A binder at this site on trafficking protein particle complex subunit 2-like protein, from Hemiptera, has to satisfy mixed chemistry. A helical stretch sets acidic side chains among leucine, histidine and aromatic rings, while the neighbouring strand and loops offer nonpolar surface and exposed backbone. The problem is to cover the greasy parts without leaving polar groups unpartnered.

Target sequence: MAVCIAVIGKENAPKYVACYEPEEELDFHYKVHMSLDIIQEKLQPEKRVEDLYLGLLYSTEEHRLYGYVTNTKIKFVVVFKSTSLPRENEIKAMMKNIHSAYIDVICNPFYIPGEMIKSKKFDKSAKSMLTRSSTKEN

Starting nanobody: EVQLVESGGGLVQAGGSLRLSCVASGITIRNSTMAWYRQPPGNERDWVATIFRERTLYADSVKGRFTVSRDNAKNTLYLQMNSLEPEDTATYYCWDFTNNIWGQGTLVTVSS

The two are predicted to dock like this:
């Protein structure tokens, strides 16, 4: 279960961020900031051609951050708790789902590239990945 | 209409101080996570500081020199910038993380 999801633009400007818990929001900015250098390092040409999925970027005692980059240099960062980390293939599938939802955003003729993602459909998709383990929805 | 409007930027000498304001309208920022970012000319946008209620967090490059604060009665976010350096020259943006809204930015120029 993801605790935070971010879409980060070409100039490292966040275009969308969602976190499940308020305390994760504060700490997320710092962790994402620290991980951006690691993302840049992982953008070596030989890796990007075959797989947009960057894998583990950065970890702390409590959290694991995973990365994914599109061919247009839009970055996805997803944060998990270390104690409830999904298997790698599940994380990769989640990243592909985010990418698919993002494609739906940019294929909308009214969306202006480079602006914040305001799509309610995208927001719903992203937030569903944050609340998967919640029992309160029932 | 929902918007964030920054103000308080300008030209200041190195070692000086400025206070930026970000006034929110159409939303209440009391329970929002709010942040300041900056974009130096020709460079990428960098995180500066974040505030949620009484808790704050700062980028290492500004820690000890900048203070983020909020006045809920005025629905306004502040960034107090002290001991300014030429490297602090940038357009400063406020961001409502909870509502995913950016302001338009205010330019700060620090001359040596």
């Amino acid at each position: 279960m993801a605790v935070c999801i971010a879409v980060i633009g070409k100039e490292n400007a966040p275009k969308y961020v969602a976190c499940y818990e308020p305390e994760e929001e504060l700490d997320f900015h710092y962790k994402v900031h620290m991980s951006l250098d690691i993302i840049q390092e992982k953008l070596q040409p030989e890796k990007r051609v075959e797989d947009l999925y960057l894998g583990l970027l950065y970890s702390t005692e409590e959290h694991r951050l995973y990365g994914y980059v599109t061919n247009t240099k839009i970055k996805f960062v997803v944060v998990f708790k270390s104690t409830s980390l999904p298997r790698e293939n599940e994380i990769k599938a989640m990243m592909k789902n985010i990418h698919s939802a993002y494609i739906d955003v940019i294929c909308n003729p009214f969306y202006i590239p480079g602006e914040m993602i305001k799509s309610k459909k995208f927001d719903k998709s992203a937030k569903s990945m944050l609340t998967r383990s919640s029992t309160k929805e029932n | 209409e929902v918007q964030l409007v920054e103000s308080g930027g300008g030209l200041v000498q190195a070692g000086g101080s400025l206070r930026l304001s970000c006034v929110a309208s159409g939303i209440t920022i009391r329970n929002s996570t709010m942040a300041w970012y900056r974009q130096p000319p020709g460079n990428e946008r960098d995180w500066v500081a974040t505030i949620f209620r009484e808790r704050t967090l700062y980028a290492d490059s500004v820690k000890g020199r900048f203070t983020v604060s909020r006045d809920n009665a005025k629905n306004t976010l502040y960034l107090q910038m002290n001991s300014l350096e030429p490297e602090d020259t940038a357009t400063y943006y406020c961001w409502d993380f909870t509502n995913n809204i950016w302001g338009q930015g205010t330019l700060v120029t620090v001359s040596s």

Residues are numbered sequentially along each chain, not by an antibody scheme. Every structure and binding effect described here is computed rather than measured.

In the starting model, the nanobody's CDR1 and CDR2 face target P22, E25 and L26, and CDR3 reaches target V17, H29 and M116. The framework also takes part, meeting the target loop from E11 to P14 and the helix around Y30. Each mutant is built on, and compared with, the best design so far.

## Mutant 1: W95V and T98Y

In CDR3, W95 rests against target P14, V17, H29 and M116, while T98 only grazes target E25. The pair is predicted to weaken binding, and no reliable complex emerges. Valine probably leaves much of the tryptophan's space empty, though the larger tyrosine could also contribute.

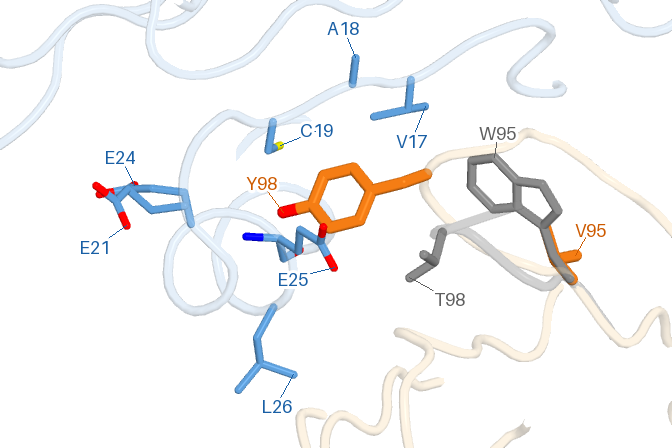
T98Y and W95V, laid onto the earlier design's pose near target V17, C19 and E25, with old side chains gray, new ones orange and target residues blue. Dashes in these pictures mark polar contacts in a single prediction; the text goes by what most predictions agree on, which may be fewer bonds.

## Mutant 2: A59H and N100V

A59 in CDR2 has no lasting target contact. N100 in CDR3 hydrogen-bonds to the backbone of target V17 and touches target M116. These mutations are expected to reduce affinity, and the pose becomes uncertain. Short, branched valine may neither replace the polar contact nor reach far enough to compensate, but its effect cannot be separated from the histidine's.

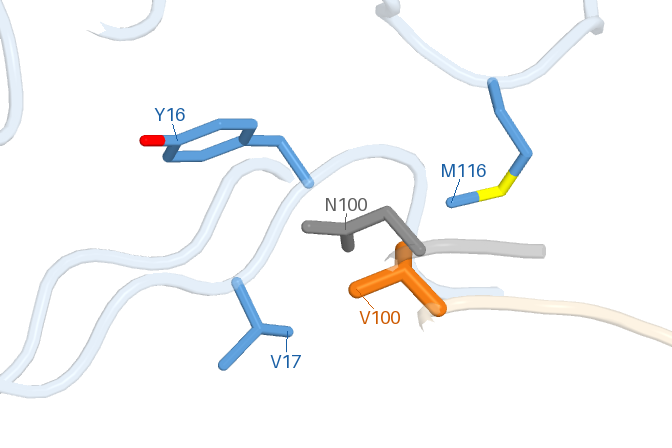
N100V beside target Y16, V17 and M116.

## Mutant 3: L57F and F97V

L57 in CDR2 lies against target L26, and F97 in CDR3 spans target V17, C19, E25, F28 and H29. Binding is predicted to weaken greatly, with no dependable placement of the nanobody. A ring might crowd position 57 just as valine gives up surface at 97.

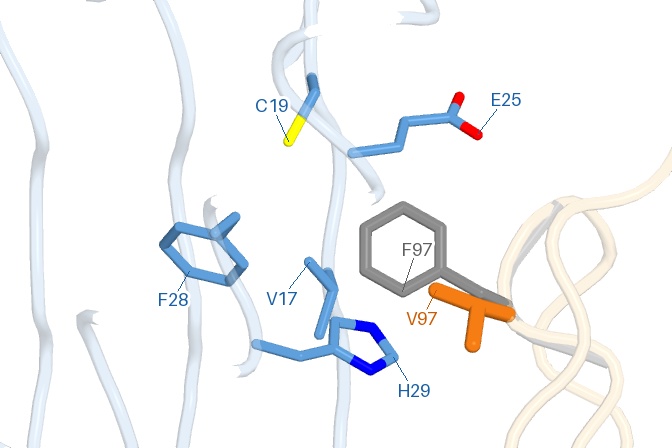
F97V laid onto the earlier design's pose, among target V17, C19, F28 and H29.

## Mutant 4: T56H and F97V

The same removal of the F97 ring now accompanies a mutation at T56, a CDR2 residue with no persistent target partner. A large reduction in affinity is expected. The model settles on no clear pose, and the earlier contacts do not show what histidine adds to the loss.

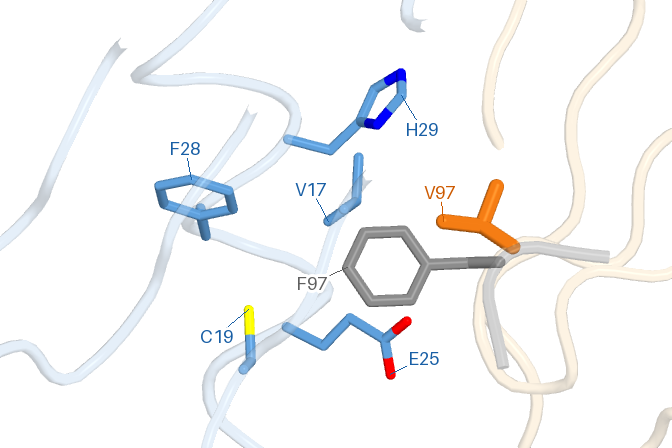
F97V with target V17, E25, F28 and H29.

## Mutant 5: L57A and F97V

Here F97V is paired with shortening L57, the neighbour of target L26. Predicted affinity is essentially unchanged, and the starting design remains the best design so far.

A57 still touches target L26, and V97 keeps target V17 and H29. Elsewhere, nanobody D46 gains a hydrogen bond to target H33, N100 gains one to the backbone of target I117, and F52 reaches target E23. These may offset the lost surface. Valine at 97 can evidently be tolerated, so its partner mutations probably matter in mutants 3 and 4.

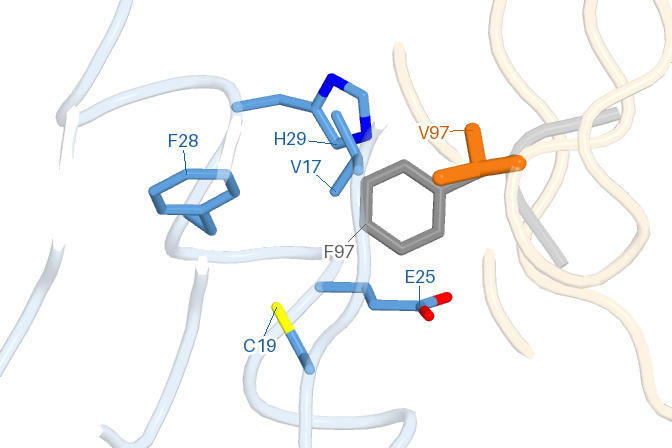
F97V shown against target V17, C19 and H29.

## Mutant 6: I51V and F52R

In CDR2, I51 brushes target L26 and F52 sits against target P22. Together the mutations are predicted to strengthen binding greatly, and both are carried forward.

R52 forms salt bridges with target E23 and E25, hydrogen-bonds to the backbone of P22, and lies along P22, E23 and L26. Nanobody R55 also gains a salt bridge to target D27, while V51 remains marginal. Arginine is the likelier source of the gain, since its charged tip suits the acidic helix and its stem can cover nonpolar surface, but it is not tested alone.

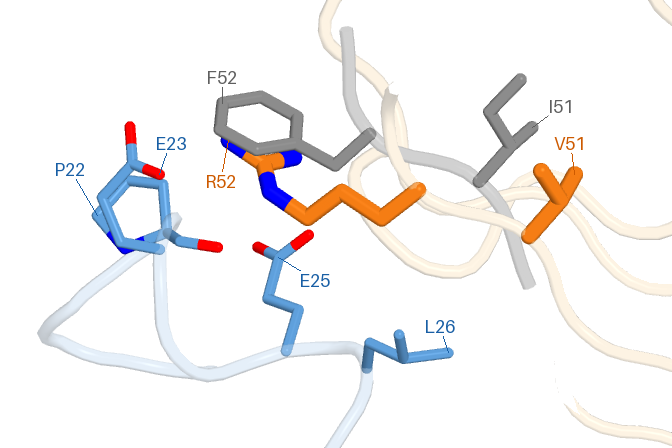
F52R and I51V near target P22, E23, E25 and L26.

## Mutant 7: T33P and R55F

T33 in CDR1 touches and hydrogen-bonds to target E25. R55 in CDR2 leans on target L26 and pairs with D27. Replacing them is expected to reduce affinity sharply, and leaves the binding geometry unresolved. Both polar partners for the acidic helix disappear, and proline may also distort the nanobody's backbone.

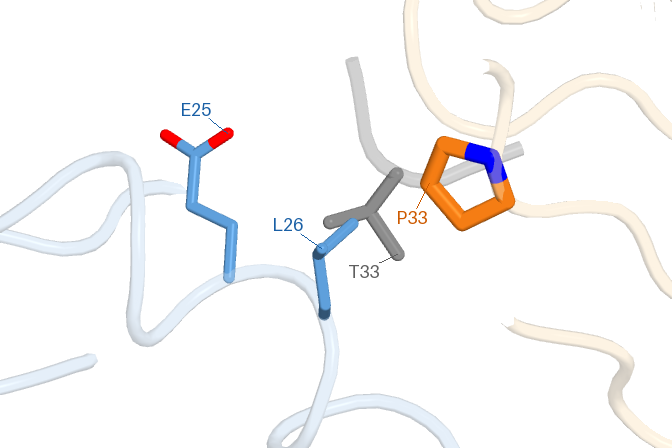
T33P beside target E25 and L26.

## Mutant 8: W95F and N100M

In the best design so far, W95 contacts target P14, V17 and H29. N100 touches target Y16, V17 and M116 and hydrogen-bonds to the V17 backbone. This combination is expected to enhance affinity substantially and becomes the best design so far.

F95 fits against target V17, H29 and M116. M100 keeps the asparagine's neighbours, trading the V17 hydrogen bond for one from its own backbone to target K118. Nanobody A35 now touches target H29 and L57 reaches D27, while the hydrogen bonds from E44 to target N12 and from T50 to target H29 go, as does the R55 salt bridge. A smaller ring and a flexible nonpolar chain may let CDR3 settle more snugly, although neither can be credited alone.

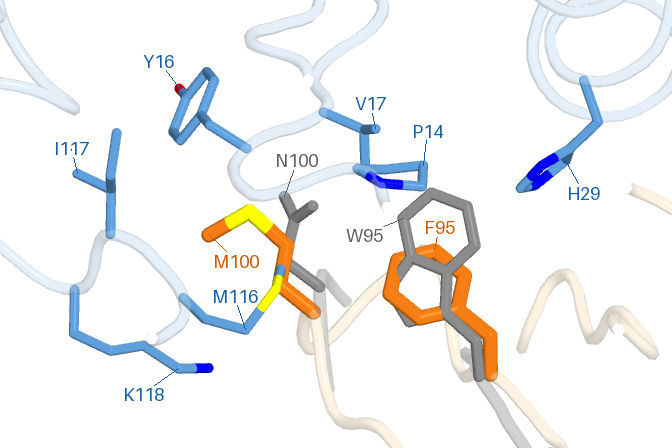
N100M and W95F among target Y16, V17, H29, M116 and K118.

## Mutant 9: F97H and N99E

F97 now covers target V17, A18, C19, E25, F28 and H29, and the backbone of N99, also in CDR3, hydrogen-bonds to target K118. The predicted effect is stronger binding, so both mutations are kept.

H97 touches target V17 and E25 and hydrogen-bonds to H29, while E99 retains the backbone bond. Nanobody D46 gains a hydrogen bond to target H33, and A35 and T50 lose touch with target H29. A polar ring may suit this partly polar spot better than broad nonpolar coverage does. Glutamate could complement the nearby lysine, though no salt bridge appears.

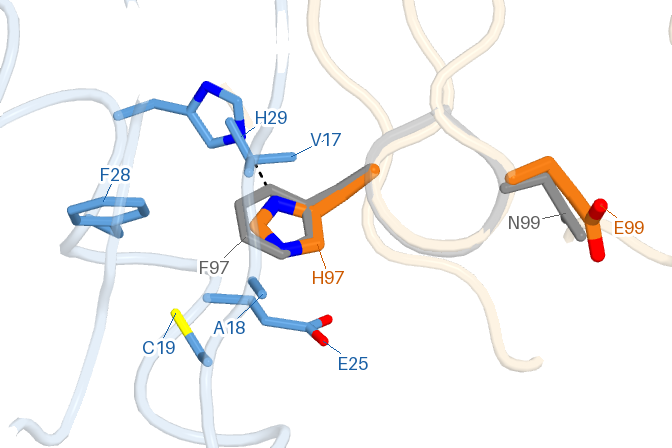
F97H and N99E, with target V17, E25, F28 and H29.

## Mutant 10: R55K and T98P

R55 rests on target L26, and T98 is only at the fringe of target E25. The mutant is predicted to weaken binding severely and yields no trustworthy complex. Lysine preserves the charge, so suspicion falls on the loss of arginine's shape or on proline constraining CDR3 next to H97.

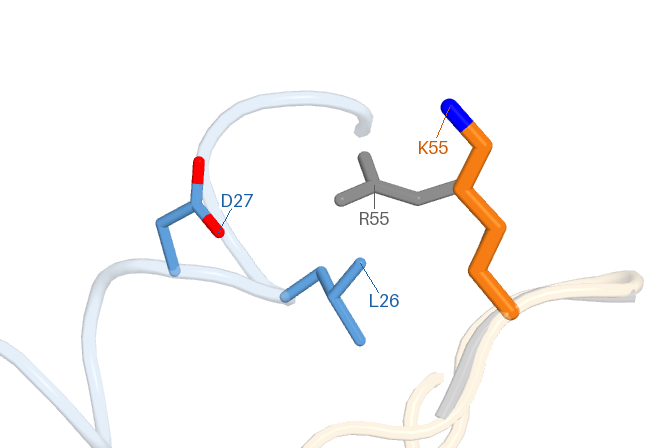
R55K laid onto the earlier design's pose, near target L26 and D27.

## Mutant 11: L57I and F95Y

L57 contacts target L26 and D27, and F95 contacts target V17, H29 and M116. Though both mutations are conservative, a steep fall in affinity is expected, with no well-defined pose. Tyrosine may bury a hydroxyl without a partner, and isoleucine's branch near the backbone may fit poorly against the helix.

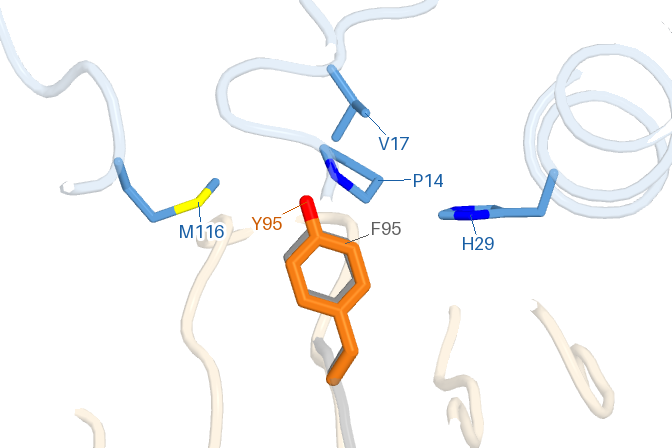
F95Y laid onto the earlier design's pose, among target P14, V17, H29 and M116.

## Mutant 12: T33H and L57F

Rings replace T33, the hydrogen-bond partner of target E25, and L57, which borders target L26 and D27. Much weaker binding is predicted, and the nanobody cannot be placed with confidence. Histidine can donate a hydrogen bond, but probably not from the threonine's position, and either ring could crowd the helix.

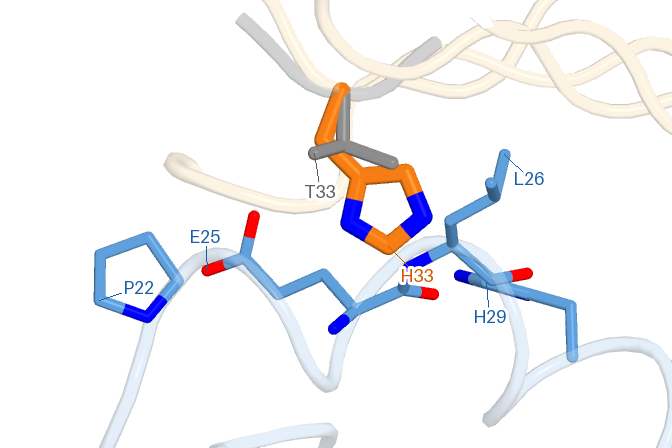
T33H laid onto the earlier design's pose, near target P22, E25, L26 and H29.

## Mutant 13: F95S and I101K

F95 sits against target V17, H29 and M116, while I101 in CDR3 just skims target K118. These mutations are expected to reduce affinity markedly.

S95 makes no sustained contact, and K101 puts a positive charge close to target K118. Nanobody M100 loses its backbone bond to that lysine, although E44 regains its bond to target N12. An emptied nonpolar pocket and charge repulsion probably both contribute.

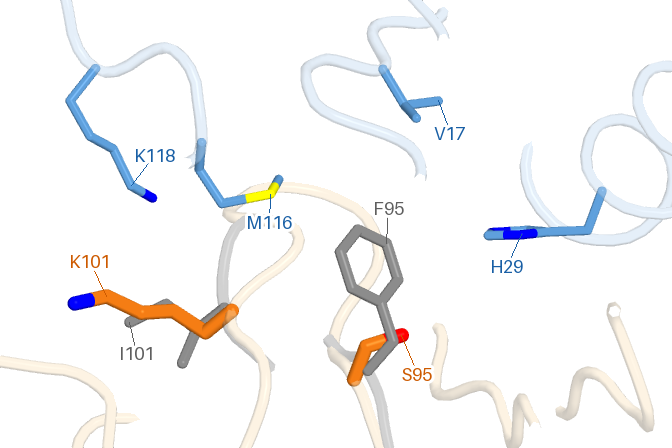
F95S and I101K with target V17, H29, M116 and K118.

## Mutant 14: T33I and F95I

Isoleucine replaces both T33, bonded to target E25, and F95, lodged by target V17, H29 and M116. The prediction is a major weakening of binding, without a credible pose. Position 33 keeps its branching but loses the hydroxyl, and a branched chain at 95 may be a poor substitute for a flat ring.

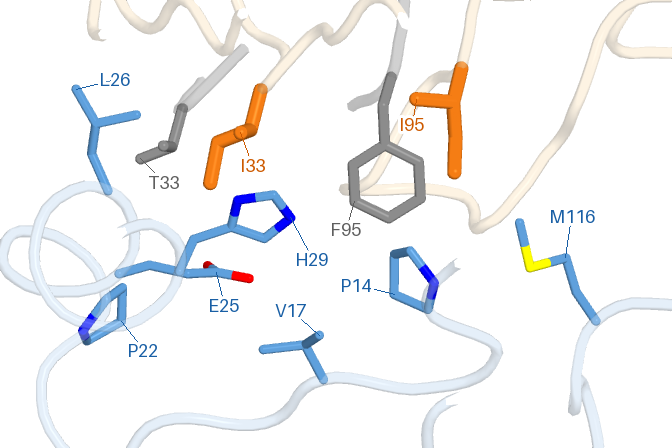
T33I and F95I near target V17, E25, H29 and M116.

## Mutant 15: L57I and I101G

L57 adjoins target L26 and D27, whereas I101 has only a glancing contact with target K118. Affinity is expected to drop a long way, and the pose is undetermined. L57I recurs from mutant 11, which suggests a poor fit, but glycine could also loosen CDR3.

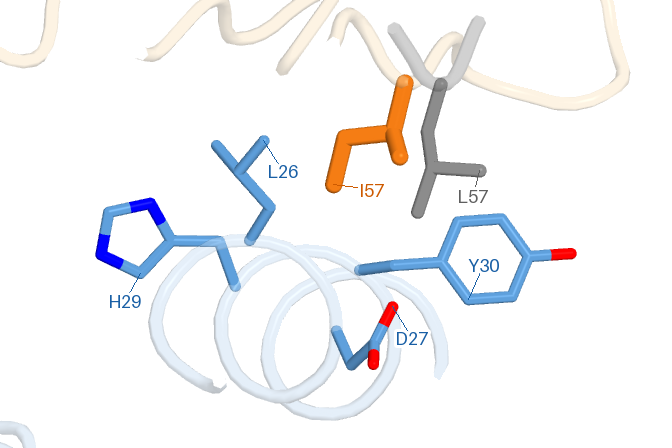
L57I beside target L26, D27, H29 and Y30.

## Mutant 16: T33I and F95L

T33 again gives up the hydroxyl that meets target E25, and leucine replaces the ring facing target V17, H29 and M116. This pair is predicted to weaken binding heavily, with no convincing complex. Because T33I is shared with mutant 14, it could account for both results, leaving the merits of aliphatic residues at 95 unsettled.

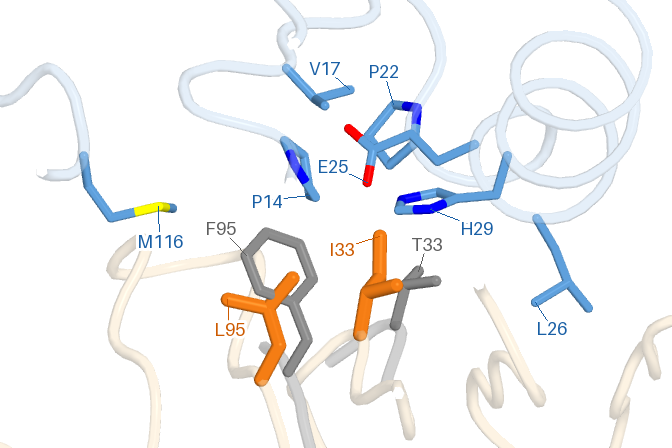
T33I and F95L near target V17, E25, H29 and M116.

## Mutant 17: T33A and E99D

T33 bonds to target E25 through its side chain, and E99 to target K118 through its backbone. Shortening both is expected to reduce affinity greatly, and no firm pose results. Alanine is unlikely to crowd anything, which points to the missing hydroxyl, although aspartate might shift the CDR3 backbone.

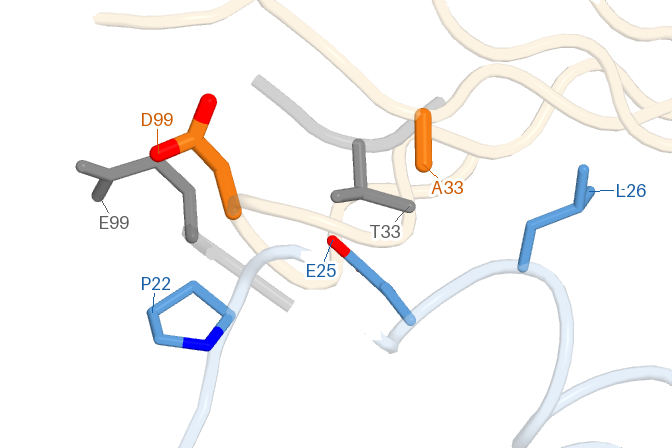
T33A beside target P22, E25 and L26.

## Mutant 18: L57Y and H97F

L57 lies against target L26 and D27, while H97 touches target V17 and E25 and hydrogen-bonds to H29. Predicted binding is far weaker, and the arrangement of the complex is uncertain. Phenylalanine forfeits the hydrogen bond but is accommodated in earlier designs, so bulk at 57 may be the larger problem.

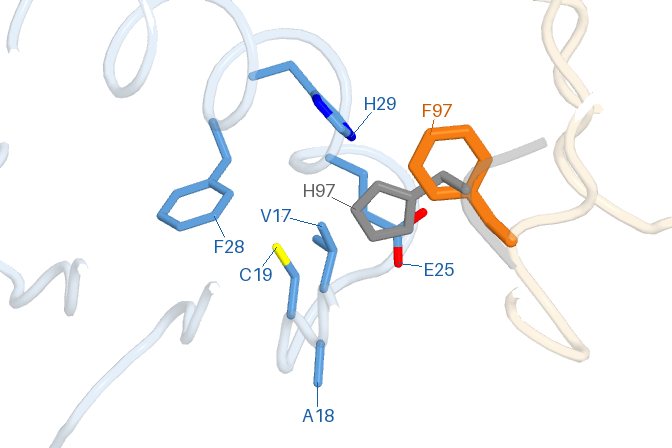
H97F among target V17, C19, E25, F28 and H29.

## What this target wants

The best design overall is mutant 9, carrying I51V, F52R, W95F, F97H, N99E and N100M. It has a confidently modelled interface and is predicted to bind much more strongly than the starting nanobody.

Final sequence: EVQLVESGGGLVQAGGSLRLSCVASGITIRNSTMAWYRQPPGNERDWVATVRRERTLYADSVKGRFTVSRDNAKNTLYLQMNSLEPEDTATYYCFDHTEMIWGQGTLVTVSS

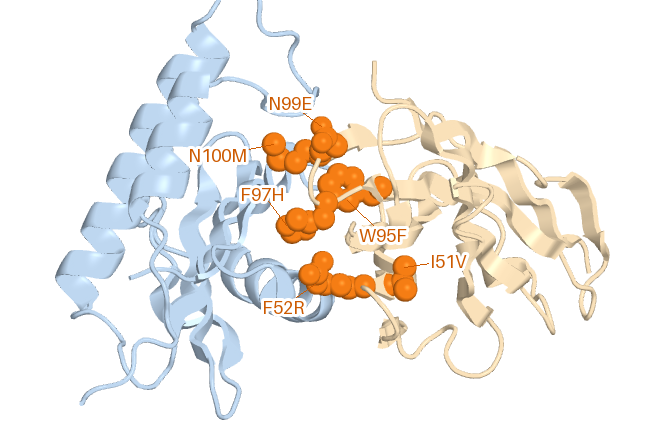
The final complex, with the target pale blue, the nanobody pale orange and side chains that differ from the start as orange spheres.

Along the acidic helix, the predictions favor a small hydroxyl-bearing residue at nanobody position 33 for target E25, arginine at 52 and 55 over target L26, and leucine at 57. R52 keeps its bond to the target P22 backbone in the final model, but its salt bridges do not persist, so reach and hydrogen bonding may matter as much as charge.

In CDR3, they favor phenylalanine at 95 against target V17, H29 and M116, histidine at 97 to bond with H29, and methionine at 100 over target Y16, V17 and M116. The backbones of E99 and M100 hold target K118. The framework contacts, never mutated here, complete the interface: Y37, Q39, E44, R45 and W102 meet the target's E11 to P14 loop, while D46 and W47 meet the helix around target H33.

The predictions argue against replacing T33, putting rings or isoleucine at 57, using small or hydroxyl-bearing residues at 95, introducing proline at 33 or 98, and placing positive charge beside target K118. Since every mutation comes with a partner, each of these preferences remains an inference.